Client: The site on this PH domain-containing protein from Comamonadaceae mixes oily leucines, methionines and aromatic rings with charged side chains. How does a binder cover the one kind while accommodating the other?

Target: MSHERTTPDTSQDWMDAMELLLGQLAFVLECEGRGFTVAKLRRWSQLCTERMEETGSVPPAVVLQLRRMADGVAP

Starting minibinder, 94 residues: SEEKLIEGLREILKTYAPDLSDKKIEKLLKKIMKIINDNPDDLEMGRKLYRLFHDYIPDDDAADFSFMIILMVVMMALAGNPLWKNVVKALTPN

Backbone model:
């Protein structure tokens, strides 16, 4: 069975892939020693989603997806 | 298209890294696109982008913030989610 199931065309599959990626990346970036932390990721997600809600130009479903993704990375 | 993505990334950099000159922004955009195109592995792409932003943006918090916004937009665009354009518009209100 090849691994061509990698079409990221459903929002749930996309979210799961991004959550896993960000979790792995956060660990790697913390090792870079420039002050990146998972807490910063959560803070930036909060600020970005607040701005998206204020403008109203991003569908609420996308805002919710970004929040869930950040929460999954930063327990 | 790649040109629309570059335009969106330019607006993000102008908004969140305003101390960068226009010349530095254009140079940074070229390097961002090269890293995206040269690194199909998302983890390696992310690591290289992170280092690049910290090379160009001396304030580590501004570098981290700009990096996270641009990475999210890039990952959405690579996944074929057209709503990345809405995200750019929301985060760069003018």
């Amino acid at each position: 069975m090849s691994h061509e199931r990698t079409t990221p065309d459903t929002s749930q599959d996309w979210m799961d892939a991004m959550e896993l990626l960000l979790g792995q990346l956060a660990f790697v970036l913390e090792c870079e020693g420039r002050g990146f932390t998972v807490a910063k990721l959560r803070r930036w997600s909060q600020l970005c989603t607040e701005r998206m809600e204020e403008t109203g130009s991003v569908p609420p479903a996308v805002v919710l997806q970004l929040r869930r993704m950040a929460d999954g990375v930063a327990p | 298209s790649e040109e629309k993505l570059i335009e969106g990334l330019r607006e993000i950099l102008k908004t969140y890294a305003p101390d960068l000159s226009d010349k530095k922004i254009e140079k940074l955009l070229k390097k961002i696109m090269k890293i995206i195109n040269d690194n199909p592995d998302d983890l390696e792409m992310g690591r290289k982008l992170y280092r690049l932003f910290h090379d160009y943006i001396p304030d580590d918090d501004a570098a981290d913030f700009s990096f996270m916004i641009i990475l999210m937009v890039v990952m959405m665009a690579l996944a074929g989610n057209p709503l990345w354009k809405n995200v750019v518009k929301a985060l760069t209100p003018n």

Consultant: That depends on each side chain's neighbours. All structures and outcomes here are computed predictions, not laboratory measurements. Each round mutates the binder and is compared with the best design so far.

Client: Binder Met68, in helix 4, rests against target Phe36, Leu41 and Trp44. Suppose M68R were present. Would this be a poorer binder?

Consultant: Yes, a far poorer one is predicted, with no reliable bound arrangement. Burying a charge among those hydrophobic residues is probably too costly.

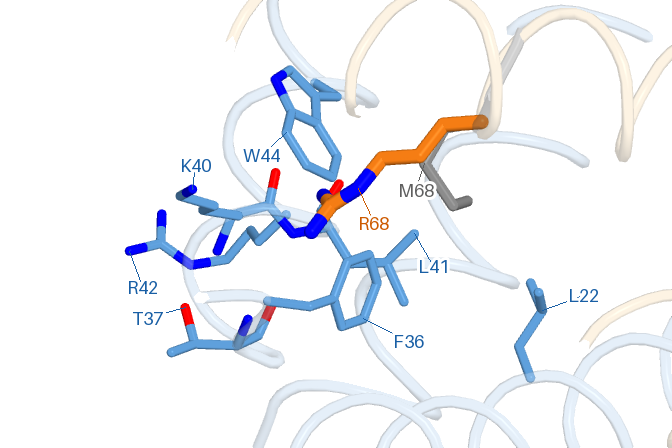
M68R laid onto the earlier pose near target Phe36, Leu41 and Trp44, with the old side chain gray, the new orange and target residues blue. These views use one predicted model apiece and draw its polar contacts as dashes; the text counts only contacts that most of the models share.

Client: Binder Tyr16 hydrogen-bonds to target Arg51, binder Asn86 to the target's Ser57 backbone, and binder Lys89 has no steady partner. Are Y16D, N86T and K89N together harmful or helpful?

Consultant: Very harmful, by prediction, and the model cannot place the binder confidently. Lost hydrogen bonds may contribute, but no single mutation can be blamed.

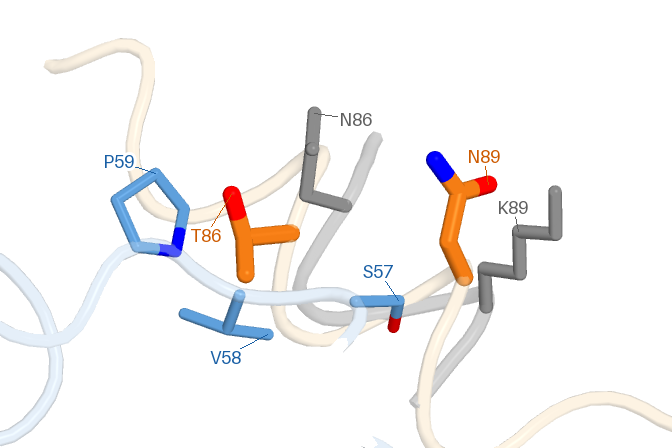
N86T and K89N laid onto the earlier pose near target Ser57, Val58 and Pro59.

Client: Binder Ile69, in helix 4, touches target Cys48. Tell me whether I69T leaves binding better or worse.

Consultant: Better, the model predicts, so it carries forward. Threonine hydrogen-bonds to target Trp44, suggesting that a small polar group suits this spot beside the indole ring.

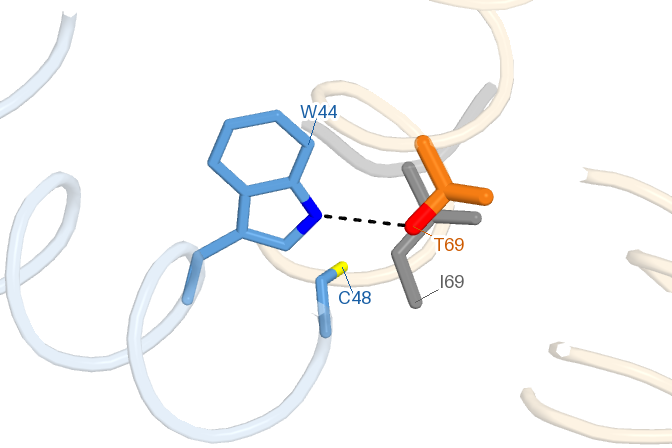
I69T with target Trp44 and Cys48.

Client: Binder Tyr50, in helix 3, meets target Leu29, Arg34 and Phe36 and hydrogen-bonds to that arginine's backbone. Does Y50T reduce binding?

Consultant: No, predicted binding holds, though the mutation isn't kept. Threonine retains only target Leu29. Gains elsewhere, including a salt bridge from binder Asp61 to target Lys40, may compensate.

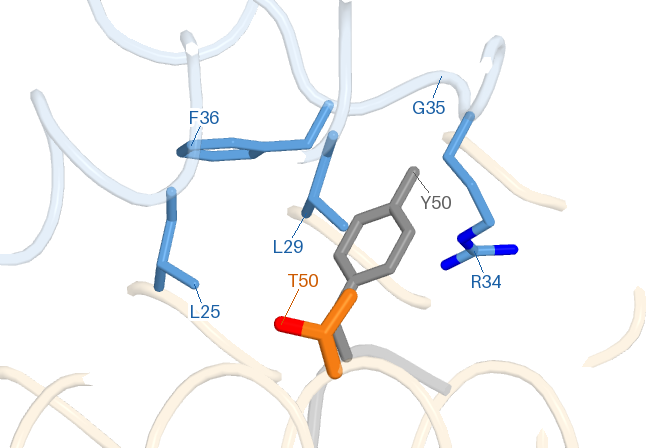
Y50T with target Leu29, Arg34 and Phe36.

Client: Binder Phe67, in helix 4, leans on target Phe36. Choose one label for F67I: beneficial, detrimental or neutral.

Consultant: Neutral in the prediction, so phenylalanine stays. Isoleucine makes no steady target contact, which suggests this ring contact is dispensable.

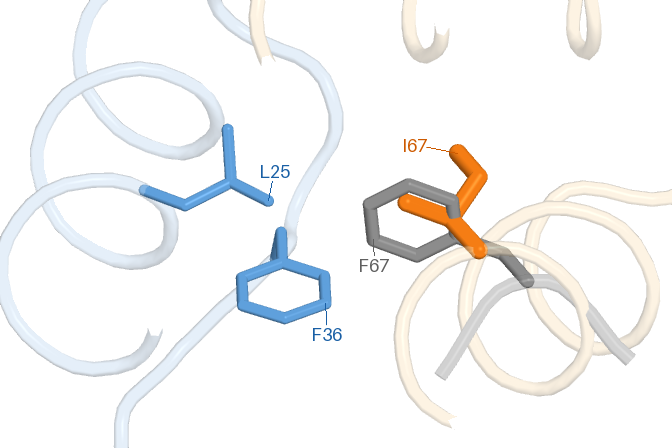
F67I with target Leu25 and Phe36.

Client: Binder Met76, further along helix 4, touches target Trp14. Suppose M76E were present. Would binding weaken?

Consultant: Yes, it is predicted to weaken, so methionine stays. Glutamate still reaches target Trp14, but a carboxylate probably gives up water there for little return.

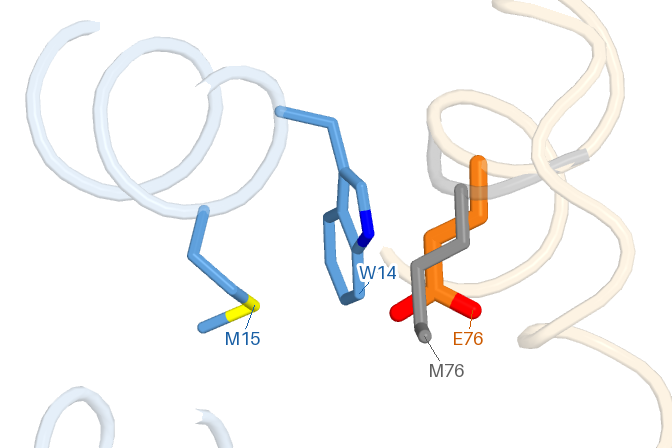
M76E with target Trp14 and Met15.

Client: Binder Tyr56 has no steady target contact, while binder Met68 now meets target Phe36, Lys40, Leu41 and Trp44. Are Y56E and M68L harmful or helpful?

Consultant: Helpful, by prediction, and both carry forward. Binder Glu56 also lacks a partner, while Leu68 keeps all those contacts except target Lys40. Less flexible leucine may suit the hydrophobic pocket, but the mutations aren't tested separately.

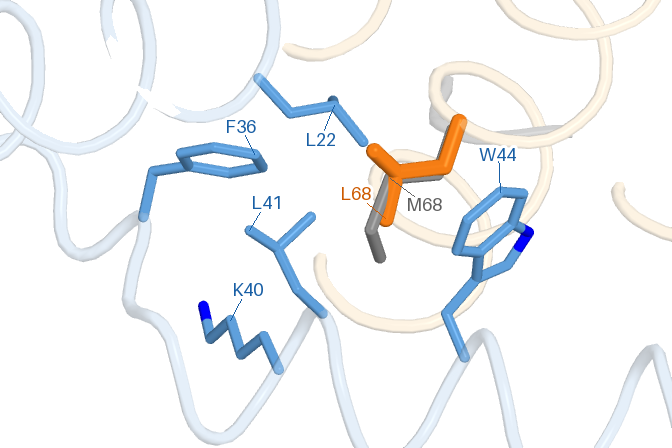
M68L with target Phe36, Lys40, Leu41 and Trp44.

Client: Binder Arg47, in helix 3, touches target Val28 and forms a salt bridge with target Glu32. Tell me whether R47I makes binding better or worse.

Consultant: Neither; predicted binding looks about equal, and arginine stays for this round. Isoleucine keeps target Val28 without the salt bridge, so that charge pair seems to add little.

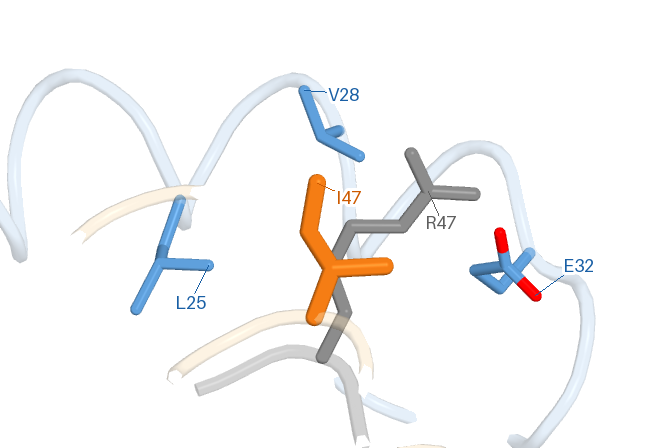
R47I with target Leu25, Val28 and Glu32.

Client: Binder Asp38, in helix 2, has no steady target contact. Does D38E reduce binding?

Consultant: No, modelled binding holds, and the best design so far is unchanged. Glutamate likewise finds no partner, probably just keeping the same charge away from the interface.

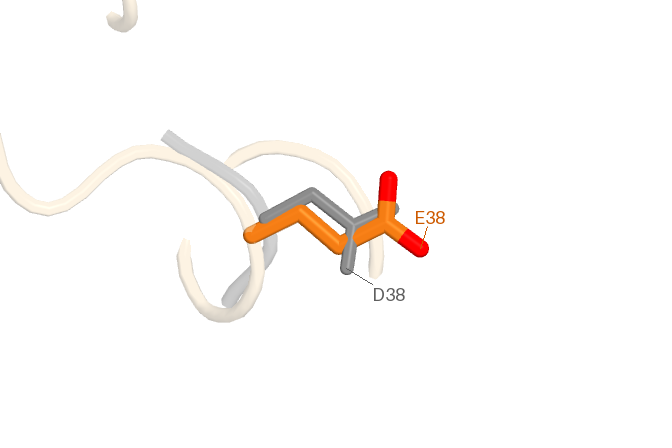
D38E, with no target residue close enough to draw.

Client: Binder Arg47 still meets target Val28 and Glu32, binder His54 has no steady partner, and binder Asp64 pairs with target Lys40. Choose one label for R47I, H54A and D64V together.

Consultant: Beneficial, the model predicts, and all three carry forward. Binder Ile47 touches target Val28, Ala54 meets target Arg34, and Val64 covers target Phe36 and Lys40. Binder Asp55 gains a salt bridge to target Arg34. A snugger fit along that target loop may explain it. R47I alone is neutral, which points toward the other mutations without separating them.

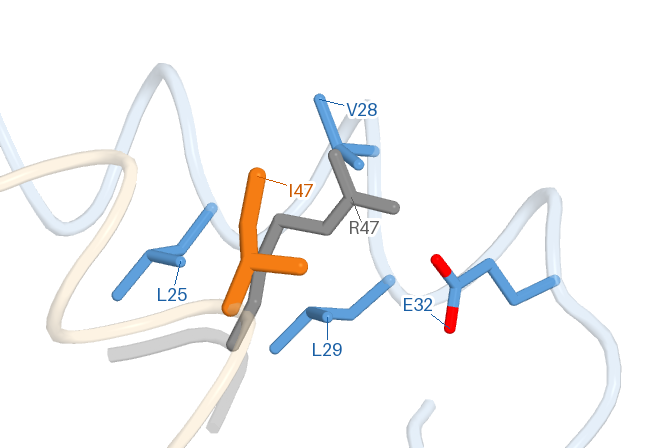
R47I with target Val28, Leu29 and Glu32.

Client: Binder Leu91, in helix 5, touches target Cys48, Arg51 and Met52. Suppose L91Y were present. Would this be a poorer binder?

Consultant: No, a far better one is predicted, and tyrosine carries forward. It touches only target Arg51, so broader contact isn't the explanation. An aromatic ring may pair well with arginine's flat, charged end. Binder Met75 also gains packing and a backbone hydrogen bond with target Trp14.

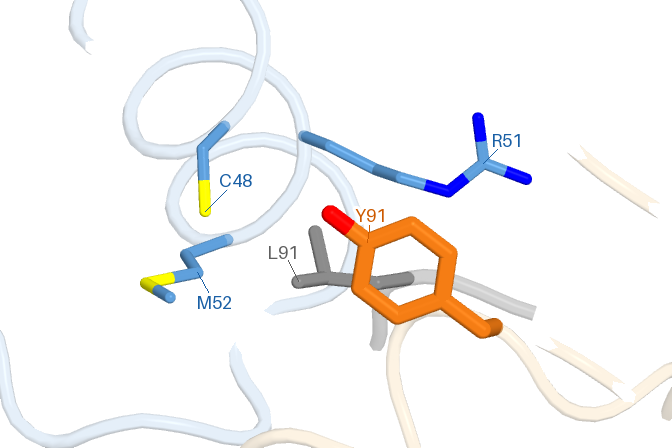
L91Y with target Cys48, Arg51 and Met52.

Client: Binder Ala79, in helix 4, only grazes target Trp14. Is A79P harmful or helpful?

Consultant: Neither; it is predicted to be roughly neutral and isn't kept. Proline has no steady target contact, and binder Met75 loses target Trp14. Proline may be tolerated because it falls near the helix's end.

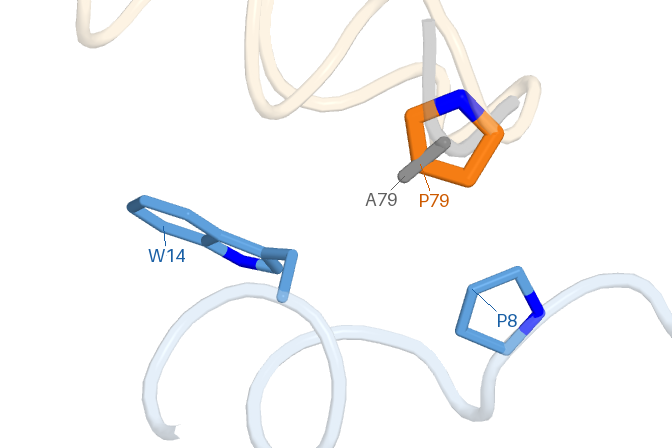
A79P with target Pro8 and Trp14.

Client: Binder Ala54 touches target Arg34, and binder Leu83, in helix 5, meets target Pro59 and Val62. Tell me whether A54L with L83I leaves binding better or worse.

Consultant: Worse, by prediction, so neither stays. Binder Leu54 keeps target Arg34, but Ile83 loses target Pro59. Other contacts with target Arg34, Gly35 and Phe36 disappear. Extra bulk may displace that loop, though either mutation could be responsible.

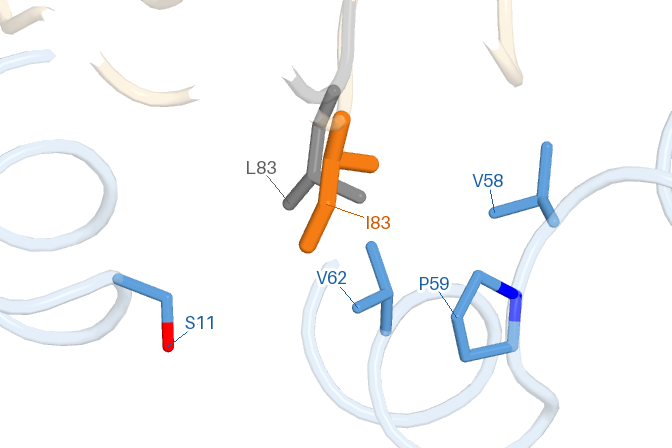
L83I with target Pro59 and Val62.

Client: Binder Thr69 hydrogen-bonds to target Trp44. Binder Met75 touches target Trp14, Met18 and Leu21, and binder Ala90 touches target Thr55; their backbones hydrogen-bond to target Trp14 and Arg51, respectively. Do T69M, M75L and A90H reduce binding?

Consultant: Yes, predicted binding drops sharply, and none is kept. Binder Met69 merely packs against target Trp44, Leu75 retains target Met18 and Leu21, and His90 retains target Thr55. Losing all those hydrogen bonds plausibly matters, but the blame can't be divided.

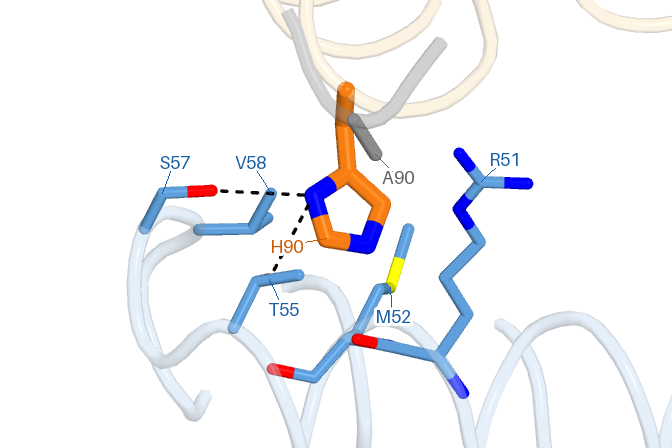
A90H with target Arg51, Met52 and Thr55.

Client: Binder Ile47 rests on target Val28. Choose one label for I47Y.

Consultant: Strongly detrimental in the prediction, so isoleucine stays. Tyrosine touches target Val28, Leu29 and Glu32, even hydrogen-bonding to the last. Yet binder Phe67 loses target Leu29, and binder Arg51 approaches the like-charged target Arg34. Perhaps the rigid ring forces shifts that flexible arginine and compact isoleucine avoid.

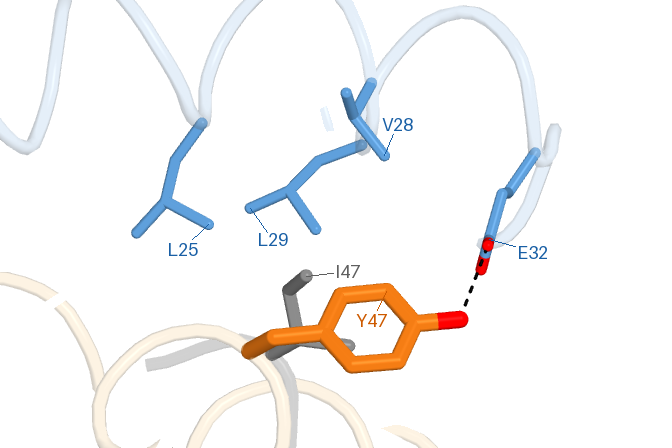
I47Y with target Val28, Leu29 and Glu32.

Client: Binder Val64 covers target Phe36 and Lys40, Leu68 meets target Phe36, Leu41 and Trp44, and Tyr91 touches target Arg51. Suppose V64D, L68M and Y91L were present. Would binding weaken?

Consultant: Yes, greatly, the model predicts, so these reversions are dropped. Binder Asp64 regains its salt bridge to target Lys40, Met68 touches the same residues as leucine, and Leu91 regains target Cys48 and Met52. The contacts explain little, but the result fits the earlier large gain from L91Y without isolating it.

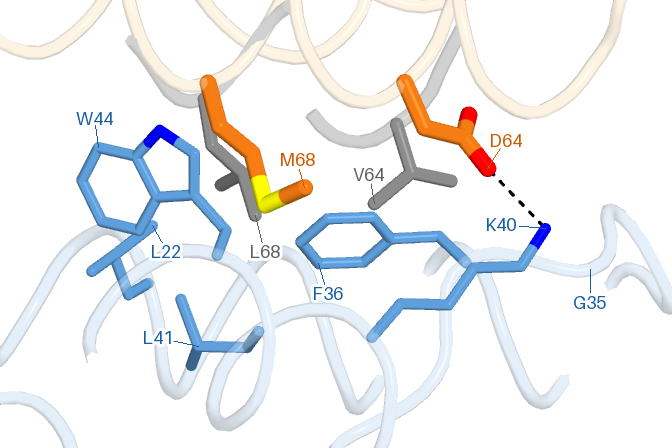
L68M and V64D with target Phe36, Lys40, Leu41 and Trp44.

Client: Binder Leu68 sits against target Phe36, Leu41 and Trp44, while binder Thr69 hydrogen-bonds to that tryptophan. Are L68Y and T69W harmful or helpful?

Consultant: Very harmful, by prediction, and neither is kept. Binder Tyr68 meets target Leu41 and Ser45, while Trp69 reaches target Cys48, Met52 and Leu66. Both lose target Trp44. Together the large rings probably overfill the space.

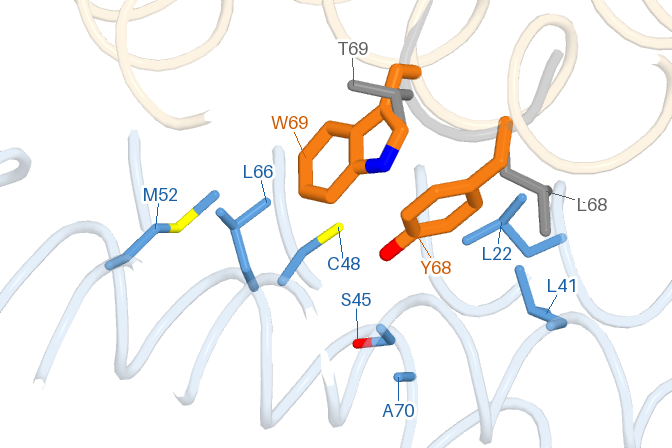
L68Y and T69W with target Leu41, Ser45, Cys48, Met52 and Leu66.

Client: Which design is best overall?

Consultant: The one from round 11, carrying R47I, H54A, Y56E, D64V, M68L, I69T and L91Y. It has a confidently modelled interface and is predicted to bind far better than the start.

Final sequence: SEEKLIEGLREILKTYAPDLSDKKIEKLLKKIMKIINDNPDDLEMGIKLYRLFADEIPDDDAAVFSFLTILMVVMMALAGNPLWKNVVKAYTPN

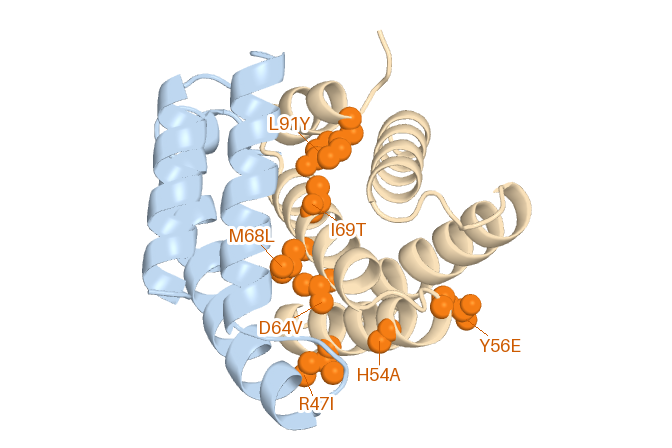
The final complex, with the target pale blue, the binder pale orange and side chains that differ from the start as orange spheres.

Client: What does this target want from a binder?

Consultant: The predictions favor a largely hydrophobic helix 4: leucine at binder position 68 against target Phe36, Leu41 and Trp44, and methionines at 75 and 76 by target Trp14. Binder Phe65 and Met72 add packing, though neither is varied. The clearest single gains are threonine at binder position 69, hydrogen-bonding to target Trp44, and especially tyrosine at 91 against target Arg51.

Compact side chains at binder positions 47, 54 and 64 are favored as a group, while 38, 50, 67 and 79 tolerate the substitutions tried. The predictions argue against arginine at binder position 68, glutamate at 76, tyrosine at 47, and large rings at 68 and 69 together. Extra contacts or salt bridges alone do not ensure better predicted binding.